Nanobody variants against an Acinetobacter DUF3828 protein

The surface this nanobody covers on its target, a DUF3828 domain-containing protein from Acinetobacter, is mostly helical, with some strand and loop residues. It mixes charged and polar side chains with leucines and aromatic rings.

Target sequence: MNFFYKSSLFATCLLISISSFSSDDLQINTIKEIYQLGKKLQQGDTLLQAYYDESLESAFHKLTVENAEDCPHMWYDSMWQSNDNEYNQKPSFTKVGQNLVRVKLAAYGNSSSKSVTYRLSCKSGVCKISDIIDINGSLKNQLVMQCQ

Starting nanobody sequence: EVQLVESGGGVVQPGGSLRLSCAASGFTFSAETMYWYRQAAGIERELIASIPDNGRGLYVDSVKGRFTISRDNSENTMYLQMNSLRAEDTGLYYCAKLHYLPRSPDFEYGDSDYVWGQGTLVTVSS

This is the structural model for those sequences.
């Protein structure tokens, strides 16, 4: 009777491997998909907002128009690191830590090479953006402090 | 096996409406961003709308205000409500999803990186 038990354990191990293997790839592919969409739609931060997790979205919705003027992240399109509606910089993607994906944007026209890092929160096979980090710091920290 | 099946295409007059459906199976539909593409004769497929898992529709400018993308995760079905149809909306309409496969950090998705349905034909003519 141990034969069927051993076969069942073998199948269980295969399922565990598949689940574990997809986590880091899911994080990179989520950010890649967002950038593919951004290029095709010619959109930036409006697109990113569709991928915010609950905590980041809640902090963002509490921001007043007056306080937004003091937020460095509100002066740039964070996704493309530009305030000139440029959506043509070529991205490259690197895992730079647990739940962290860095996007390097190649120089394009007069736009120099830039970098932005996404923190991801992943649950049940879905990853959302919990923070956006660039040369101006953490968006989440700015929003929690109301950009003061 | 992943399968996407479009339906709801047909012939309408300019200003008319159609609702397309995409029935999905073989993957966790509720976790995926889904896409509508269209293809006019002799032209590459073009993205027209996308919907992440949270149901917030995203659109190209040419369809904003006329088309509404939606999803019913309990039915594993995505929809495209098309209103105020124009002749230039004529084409094959495809639902799609990207493969989530292990990959290098290189970026560049081609047609082979998507799972496609068979397409449903929409013809807008007077």
């Amino acid at each position: 009777m141990n034969f069927f038990y051993k076969s069942s354990l073998f199948a269980t191990c295969l399922l565990i491997s598949i689940s574990s293997f997809s986590s880091d790839d899911l994080q990179i592919n989520t950010i890649k998909e967002i950038y593919q969409l951004g290029k095709k739609l010619q959109q930036g931060d409006t697109l990113l907002q569709a991928y915010y997790d609950e905590s980041l979205e809640s902090a963002f919705h509490k921001l007043t128009v007056e306080n937004a003027e003091d937020c460095p992240h509100m002066w740039y399109d964070s996704m493309w690191q530009s305030n000139d509606n440029e959506y043509n910089q070529k991205p490259s993607f690197t895992k730079v830590g647990q739940n962290l994906v860095r996007v390097k944007l190649a120089a394009y026209g007069n736009s120099s090479s830039k970098s932005v890092t996404y923190r991801l929160s992943c649950k049940s096979g879905v990853c959302k953006i919990s923070d956006i980090i660039d040369i101006n710091g953490s968006l989440k920290n700015q929003l929690v402090m109301q950009c003061q | 096996e992943v399968q996407l099946v479009e339906s709801g295409g047909g012939v309408v007059q300019p200003g008319g409406s159609l609702r397309l459906s995409c029935a999905a199976s073989g993957f966790t539909f509720s976790a995926e961003t889904m896409y509508w593409y269209r293809q006019a004769a002799g032209i590459e497929r073009e993205l027209i709308a996308s919907i992440p898992d949270n149901g917030r529709g995203l659109y190209v400018d040419s369809v904003k205000g006329r088309f509404t993308i939606s999803r019913d995760n309990s039915e594993n079905t995505m929809y495209l409500q098309m209103n105020s149809l124009r002749a230039e909306d004529t084409g094959l309409y495809y639902c799609a999803k990207l493969h989530y496969l292990p990959r290098s950090p290189d970026f560049e998705y081609g047609d082979s990186d998507y799972v496609w349905g068979q397409g449903t034909l929409v013809t807008v003519s007077s």

Every structure here, and every rise, fall or lack of change in affinity, is computed rather than measured. Residues are numbered sequentially along each chain, without an antibody numbering scheme. Mutations are always in the binder, and each variant is made from and compared with the running best, initially the starting design.

1. Binder Y114, in CDR3, only grazes target Q36 and K40. What does Y114L do? Prediction: Predicted affinity decreases sharply, and the nanobody can no longer be placed reliably on the target. Such light contacts do not explain the loss, though the ring may help support the shape of CDR3.

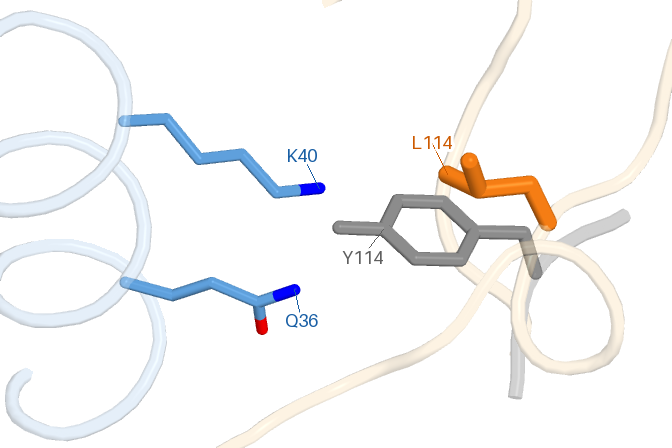
Y114L is shown with the old side chain in gray, the new one in orange, and target Q36 and K40 in blue. Throughout, dashed lines are the polar contacts of just the one model drawn; a bond that most other predictions lack is treated as absent in the text.

2. In CDR1, binder Y35 hydrogen-bonds to target E33 and rests on L37. In CDR2, R56 bonds to the backbone of target Q49 and touches A50, while L58 lies against target L47. How does Y35D+R56Y+L58I fare? Prediction: There is a large decrease in predicted affinity, with no dependable binding geometry. An aspartate near target E33 could be repelled, but the three effects cannot be separated.

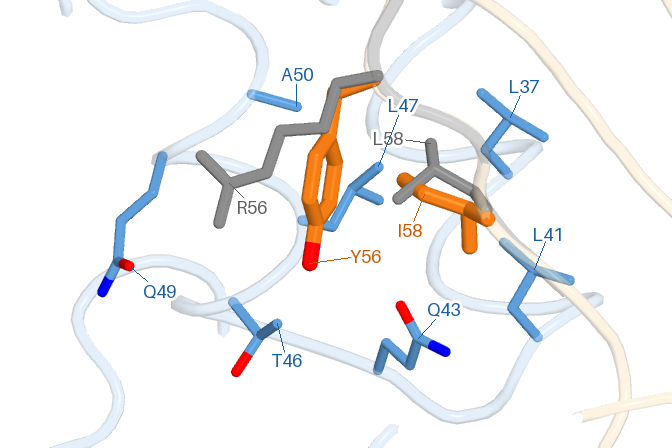
L58I and R56Y are overlaid on the earlier pose, near target L47, Q49 and A50.

3. What follows from L58G, which removes the binder side chain lying against target L47? Prediction: Predicted affinity decreases steeply, and the model settles on no clear complex. Glycine probably leaves a hydrophobic patch uncovered and may also loosen the CDR2 backbone.

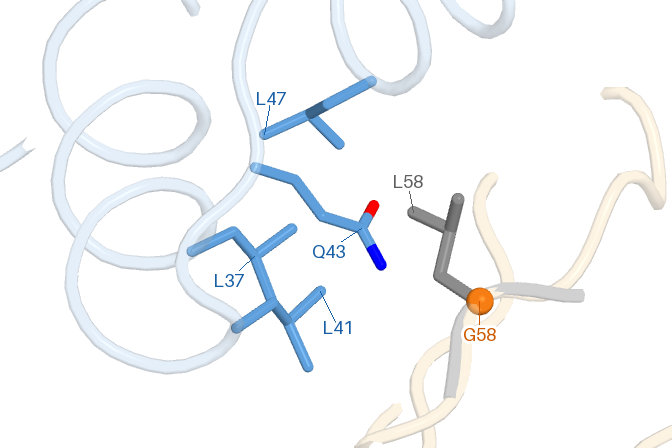
L58G is overlaid on the earlier pose, beside target L37, L41, Q43 and L47.

4. Binder N54, in CDR2, hydrogen-bonds to the backbone of target A50. What is the effect of N54D? Prediction: The mutation greatly decreases predicted affinity and leaves the docking uncertain. Aspartate has a similar shape but lacks the amide's hydrogen-bond donor, and its charge may sit poorly beside a backbone carbonyl and binder D53.

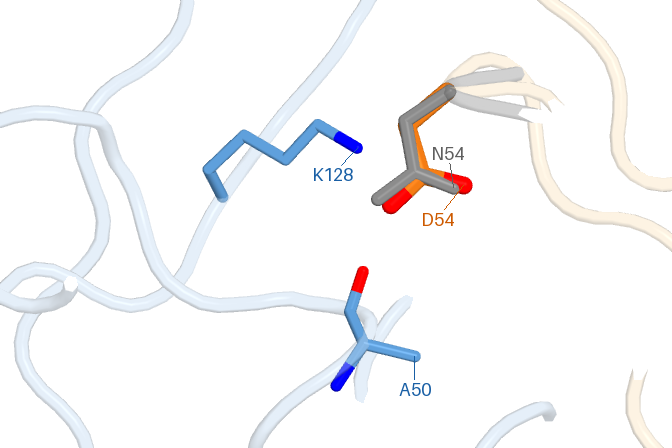
N54D appears on the earlier pose with target A50 and K128.

5. L58N puts an amide in place of the binder leucine touching target L47. How does the design respond? Prediction: Predicted affinity decreases markedly, and no reliable arrangement emerges. Since asparagine is not much smaller than leucine, this result and L58G together suggest that the position needs nonpolar bulk.

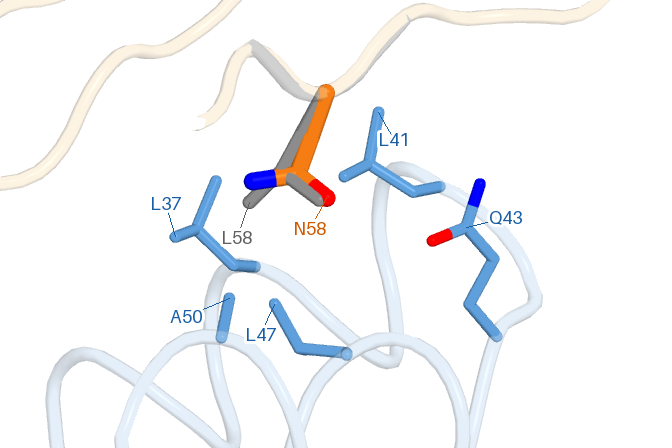
L58N appears on the earlier pose among target L37, L41, L47 and A50.

6. Binder R56 contacts target Q49 and A50, while in CDR3, L101 brushes target N29 and D106 brushes target K32. What happens with R56I+L101S+D106Q? Prediction: Predicted affinity decreases, and the binder's placement becomes doubtful. Isoleucine cannot make the arginine's side-chain hydrogen bond, which may contribute, although either CDR3 mutation could also be responsible.

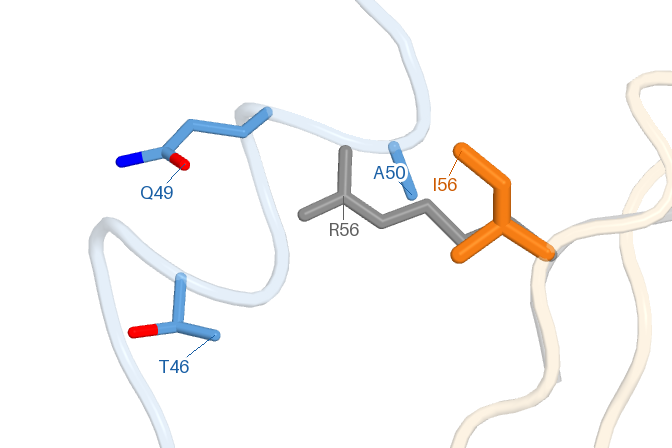
R56I is shown beside target T46, Q49 and A50.

7. Along the binder's CDR2, P52 sits against target Y51, D53 forms a salt bridge with target K128, and N54 bonds to the backbone of target A50. What does P52S+D53T+N54S do? Prediction: A steep decrease in predicted affinity follows, without a trustworthy model of the complex. The loop gives up a rigid proline, a charge and an amide at once, and any of these could matter.

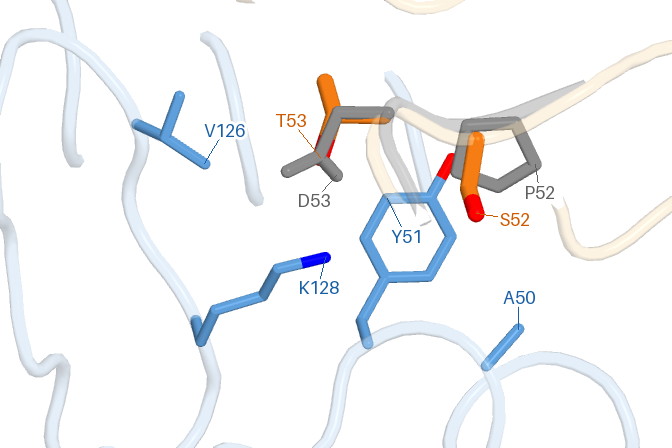
D53T and P52S are overlaid on the earlier pose, near target A50, Y51, V126 and K128.

8. Binder T33, in CDR1, hydrogen-bonds to target Y51. In CDR3, L98 leans on target E33, and Y109 lies against target K32 and Q36, its backbone bonding to the latter. How does T33Y+L98H+Y109N compare? Prediction: Predicted affinity decreases greatly, and the binding mode is unresolved. Crowding at binder position 33 and loss of the ring at 109 are plausible causes, but neither is tested alone.

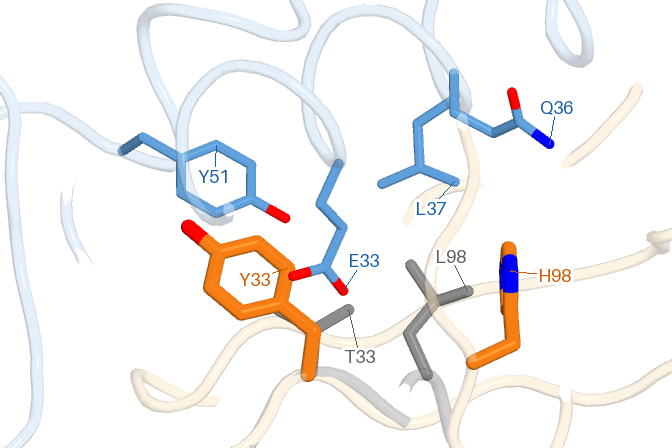
T33Y and L98H appear on the earlier pose with target E33, Q36, L37 and Y51.

9. Binder R103, in CDR3, makes only glancing contact with target N29. What comes of R103A? Prediction: Predicted affinity is essentially unchanged, so the mutation is not kept. The alanine settles against target I28, and binder Y59 loses its backbone hydrogen bond to target Q43. The long, charged side chain appears dispensable here.

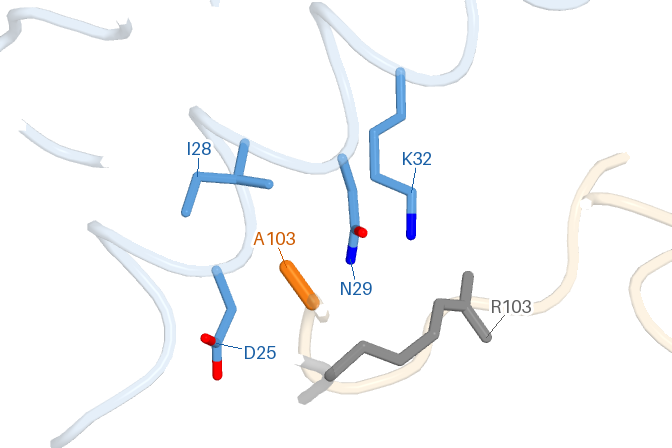
R103A is shown with target D25, I28, N29 and K32.

10. Binder Y100, in CDR3, rests against target L26. What does Y100V change? Prediction: Predicted affinity holds about level, and the starting design remains the running best. Valine leaves target L26 and just reaches N29, suggesting that the ring's packing adds little in this design.

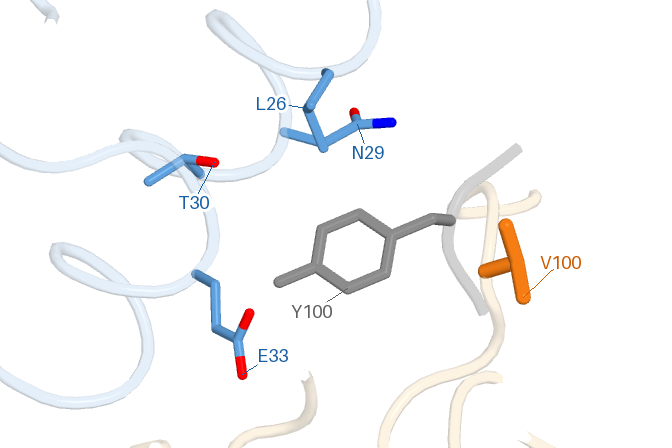
Y100V is shown with target L26, N29, T30 and E33.

11. In the binder's CDR3, P102 skims target D25, D106 skims target K32, and Y109 contacts target K32 and Q36. What is the effect of P102S+D106E+Y109F? Prediction: Predicted affinity increases, and this variant becomes the running best. The backbones of S102 and E106 hydrogen-bond to target N29 and K32 respectively, and E106 forms a salt bridge with target K90. F109 keeps the tyrosine's contacts and adds target N29 and E33. Elsewhere, binder R103 pairs with target D25, while binder Y59 loses its bond to target Q43. CDR3 seems to fit the helix more closely, though no single mutation can be credited.

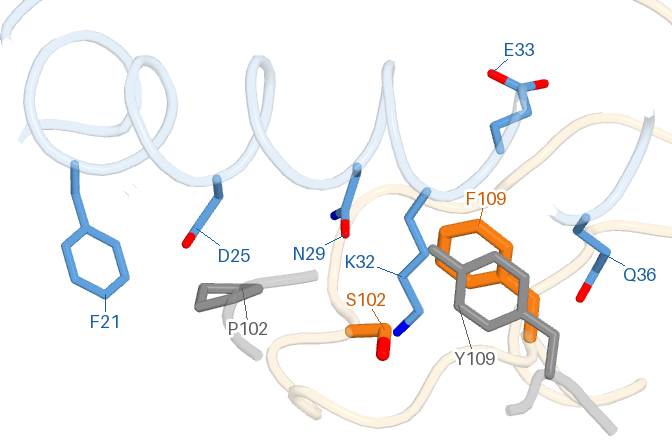
Y109F and P102S are shown with target D25, N29, K32, E33 and Q36.

12. Binder T33 now lightly touches target E33 and Y51, and binder Y35 contacts target E33 and L37. F107, in CDR3, nestles among target Y35, Q36, K39, P91 and F93. How does T33I+Y35W+F107Y fare? Prediction: The combination decreases predicted affinity. I33 packs against target E33 and Y51, and W35 preserves the old contacts, but Y107 merely grazes target K32. The binder shifts, and the backbone bond to target K32 passes from E106 to S102. The added hydroxyl may fit the phenylalanine's pocket poorly, although the larger CDR1 residues could also drive the shift.

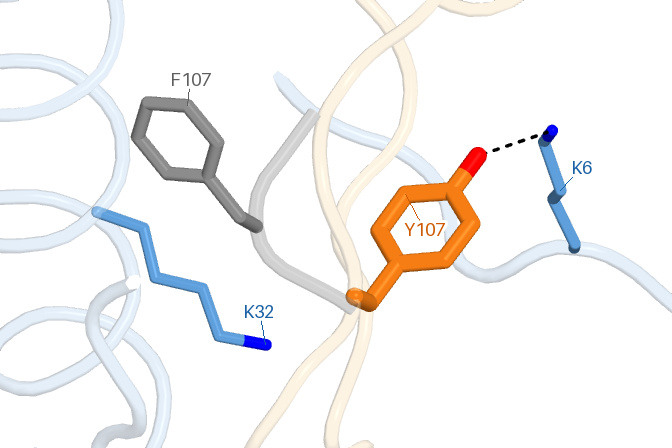
F107Y is shown near target K6 and K32, with the old binder overlaid on the new pose.

13. In the running best, binder L58 touches target L41 and L47. What does L58F do? Prediction: Predicted affinity increases greatly, and the mutation is carried forward. The ring spans target L41, Q43, T46, L47 and A50, probably covering this largely nonpolar patch more fully than leucine. Binder P52 and N54 now pack against target A50, which loses its hydrogen bond from N54 and its packing with R56. Binder Y100 also gains a hydrogen bond to target E33.

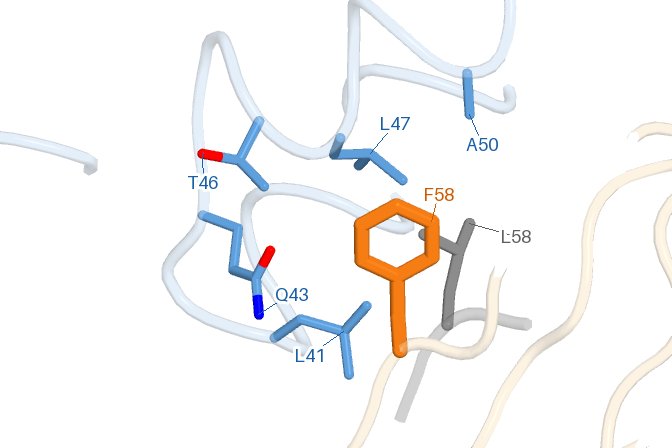
L58F is shown among target L41, Q43, T46, L47 and A50.

14. Binder L98 lies against target E33. What follows from L98Y? Prediction: An increase in predicted affinity makes this the running best. Tyrosine contacts both target E33 and N29 and hydrogen-bonds to N29, while binder F109 loses its backbone bond to target Q36. A ring with a polar tip likely suits this polar stretch of helix better than leucine does.

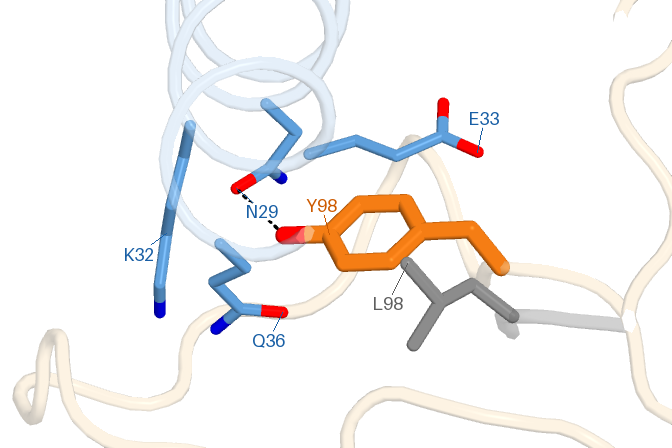
L98Y is shown with target N29, K32, E33 and Q36.

15. Binder D113, in CDR3, forms a salt bridge with target K32 and a hydrogen bond to target Q36. What happens with D113Y? Prediction: Predicted affinity decreases. The tyrosine makes only faint contact with target Q36, and new packing between binder Y100 and target F21 apparently cannot make up for the carboxylate's lost interactions.

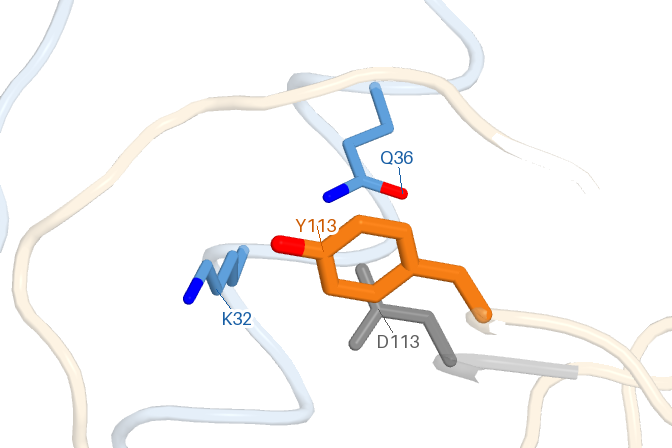
D113Y is shown beside target K32 and Q36.

16. Binder R103 now lies against target D25 and forms a salt bridge with it. How does R103E compare? Prediction: There is no appreciable change in predicted affinity, and arginine stays. E103 sits near the like charge of target D25, as binder E32 now does near target E33. These contacts do not explain the tolerance, though solvent may screen the charges.

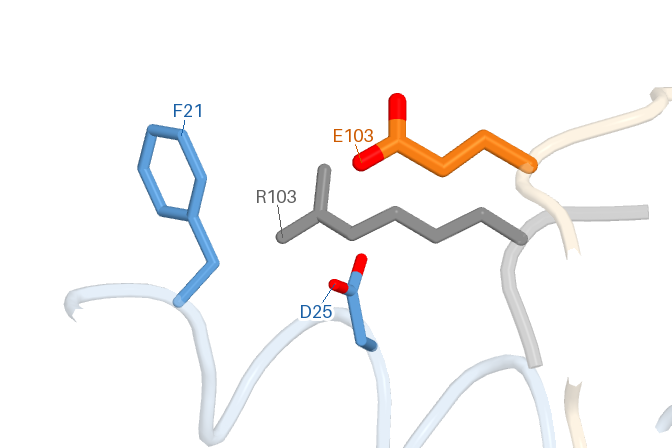
R103E is shown beside target F21 and D25.

17. Binder Y35 hydrogen-bonds to target E33 and presses against both E33 and L37. What does Y35I do? Prediction: Predicted affinity stays about the same, and the tyrosine is retained. Isoleucine keeps only the contact with target L37, while binder S50 and F58 lose their packing with target L37 and A50 respectively. A nonpolar contact may be enough at this position, even without the hydrogen bond.

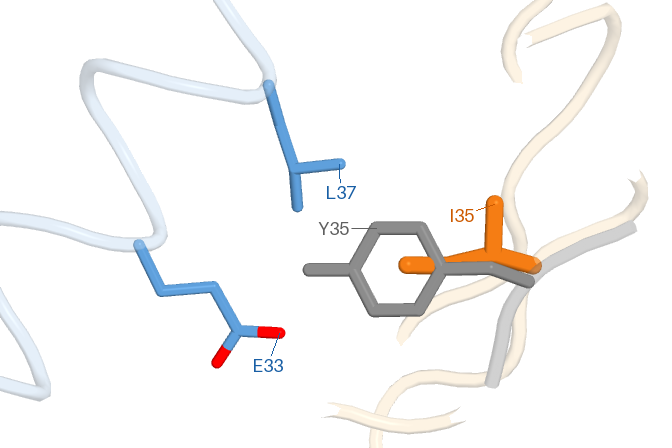
Y35I is shown beside target E33 and L37.

18. Binder D53 and R103 form salt bridges with target K128 and D25 respectively, and the backbone of binder S104 bonds to target K32. What is the effect of D53T+R103N+S104D? Prediction: Predicted affinity decreases. Both salt bridges give way to marginal contacts, while D104 keeps the backbone bond. Binder Y98 also loses its hold on target N29, and binder Y35 its packing against target E33. Since position 103 tolerates other mutations, D53T or S104D is the likelier cause, but neither is isolated.

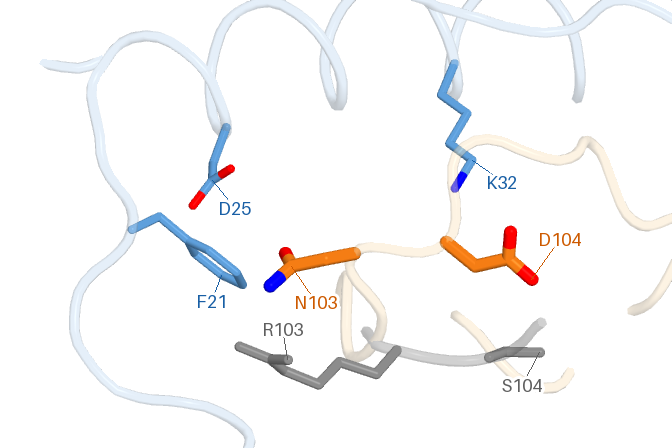
R103N and S104D are shown near target F21, D25 and K32, with the old binder overlaid on the new pose.

The best design overall is variant 14, which carries L58F+L98Y+P102S+D106E+Y109F and has far higher predicted affinity than the start.

Final sequence: EVQLVESGGGVVQPGGSLRLSCAASGFTFSAETMYWYRQAAGIERELIASIPDNGRGFYVDSVKGRFTISRDNSENTMYLQMNSLRAEDTGLYYCAKYHYLSRSPEFEFGDSDYVWGQGTLVTVSS

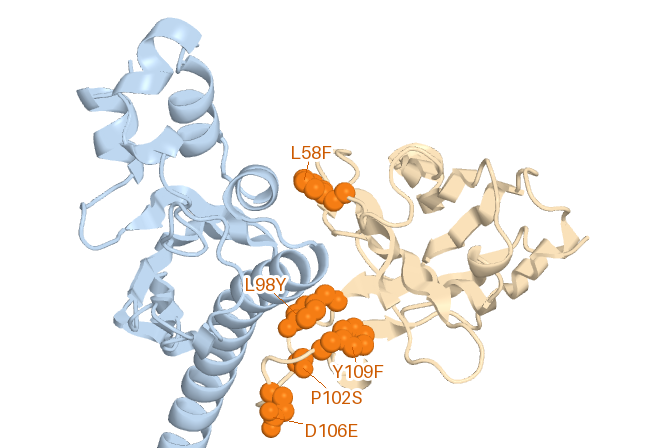
The whole final complex has the target in pale blue, the binder in pale orange, and the side chains that differ from the start as orange spheres.

Against this target, the predictions most clearly favor a large hydrophobic side chain at binder position 58, with phenylalanine covering target L41, T46, L47 and A50. Along the polar stretch of helix, they favor tyrosine at binder position 98, facing target N29 and E33, and aspartate at 113, facing target K32 and Q36. Binder S102, E106 and F109 are favored as a set, with the CDR3 backbone bonding to target N29 and K32.

The predictions also support keeping the amide of binder N54 beside target A50 and the tyrosine at 114, which hydrogen-bonds to target Q36 in the final design. Combined mutations suggest, less firmly, keeping binder F107 in its pocket by target Y35, P91 and F93, binder P52 against target Y51, and binder D53 paired with target K128.

The binder changes to avoid, by these predictions, are glycine or a small polar residue at 58, a negative charge at 54, tyrosine at 113 and leucine at 114. There is more freedom at 103, which accepts alanine or glutamate, and at 35 and 100, where isoleucine and valine respectively leave predicted affinity about level in the designs tested.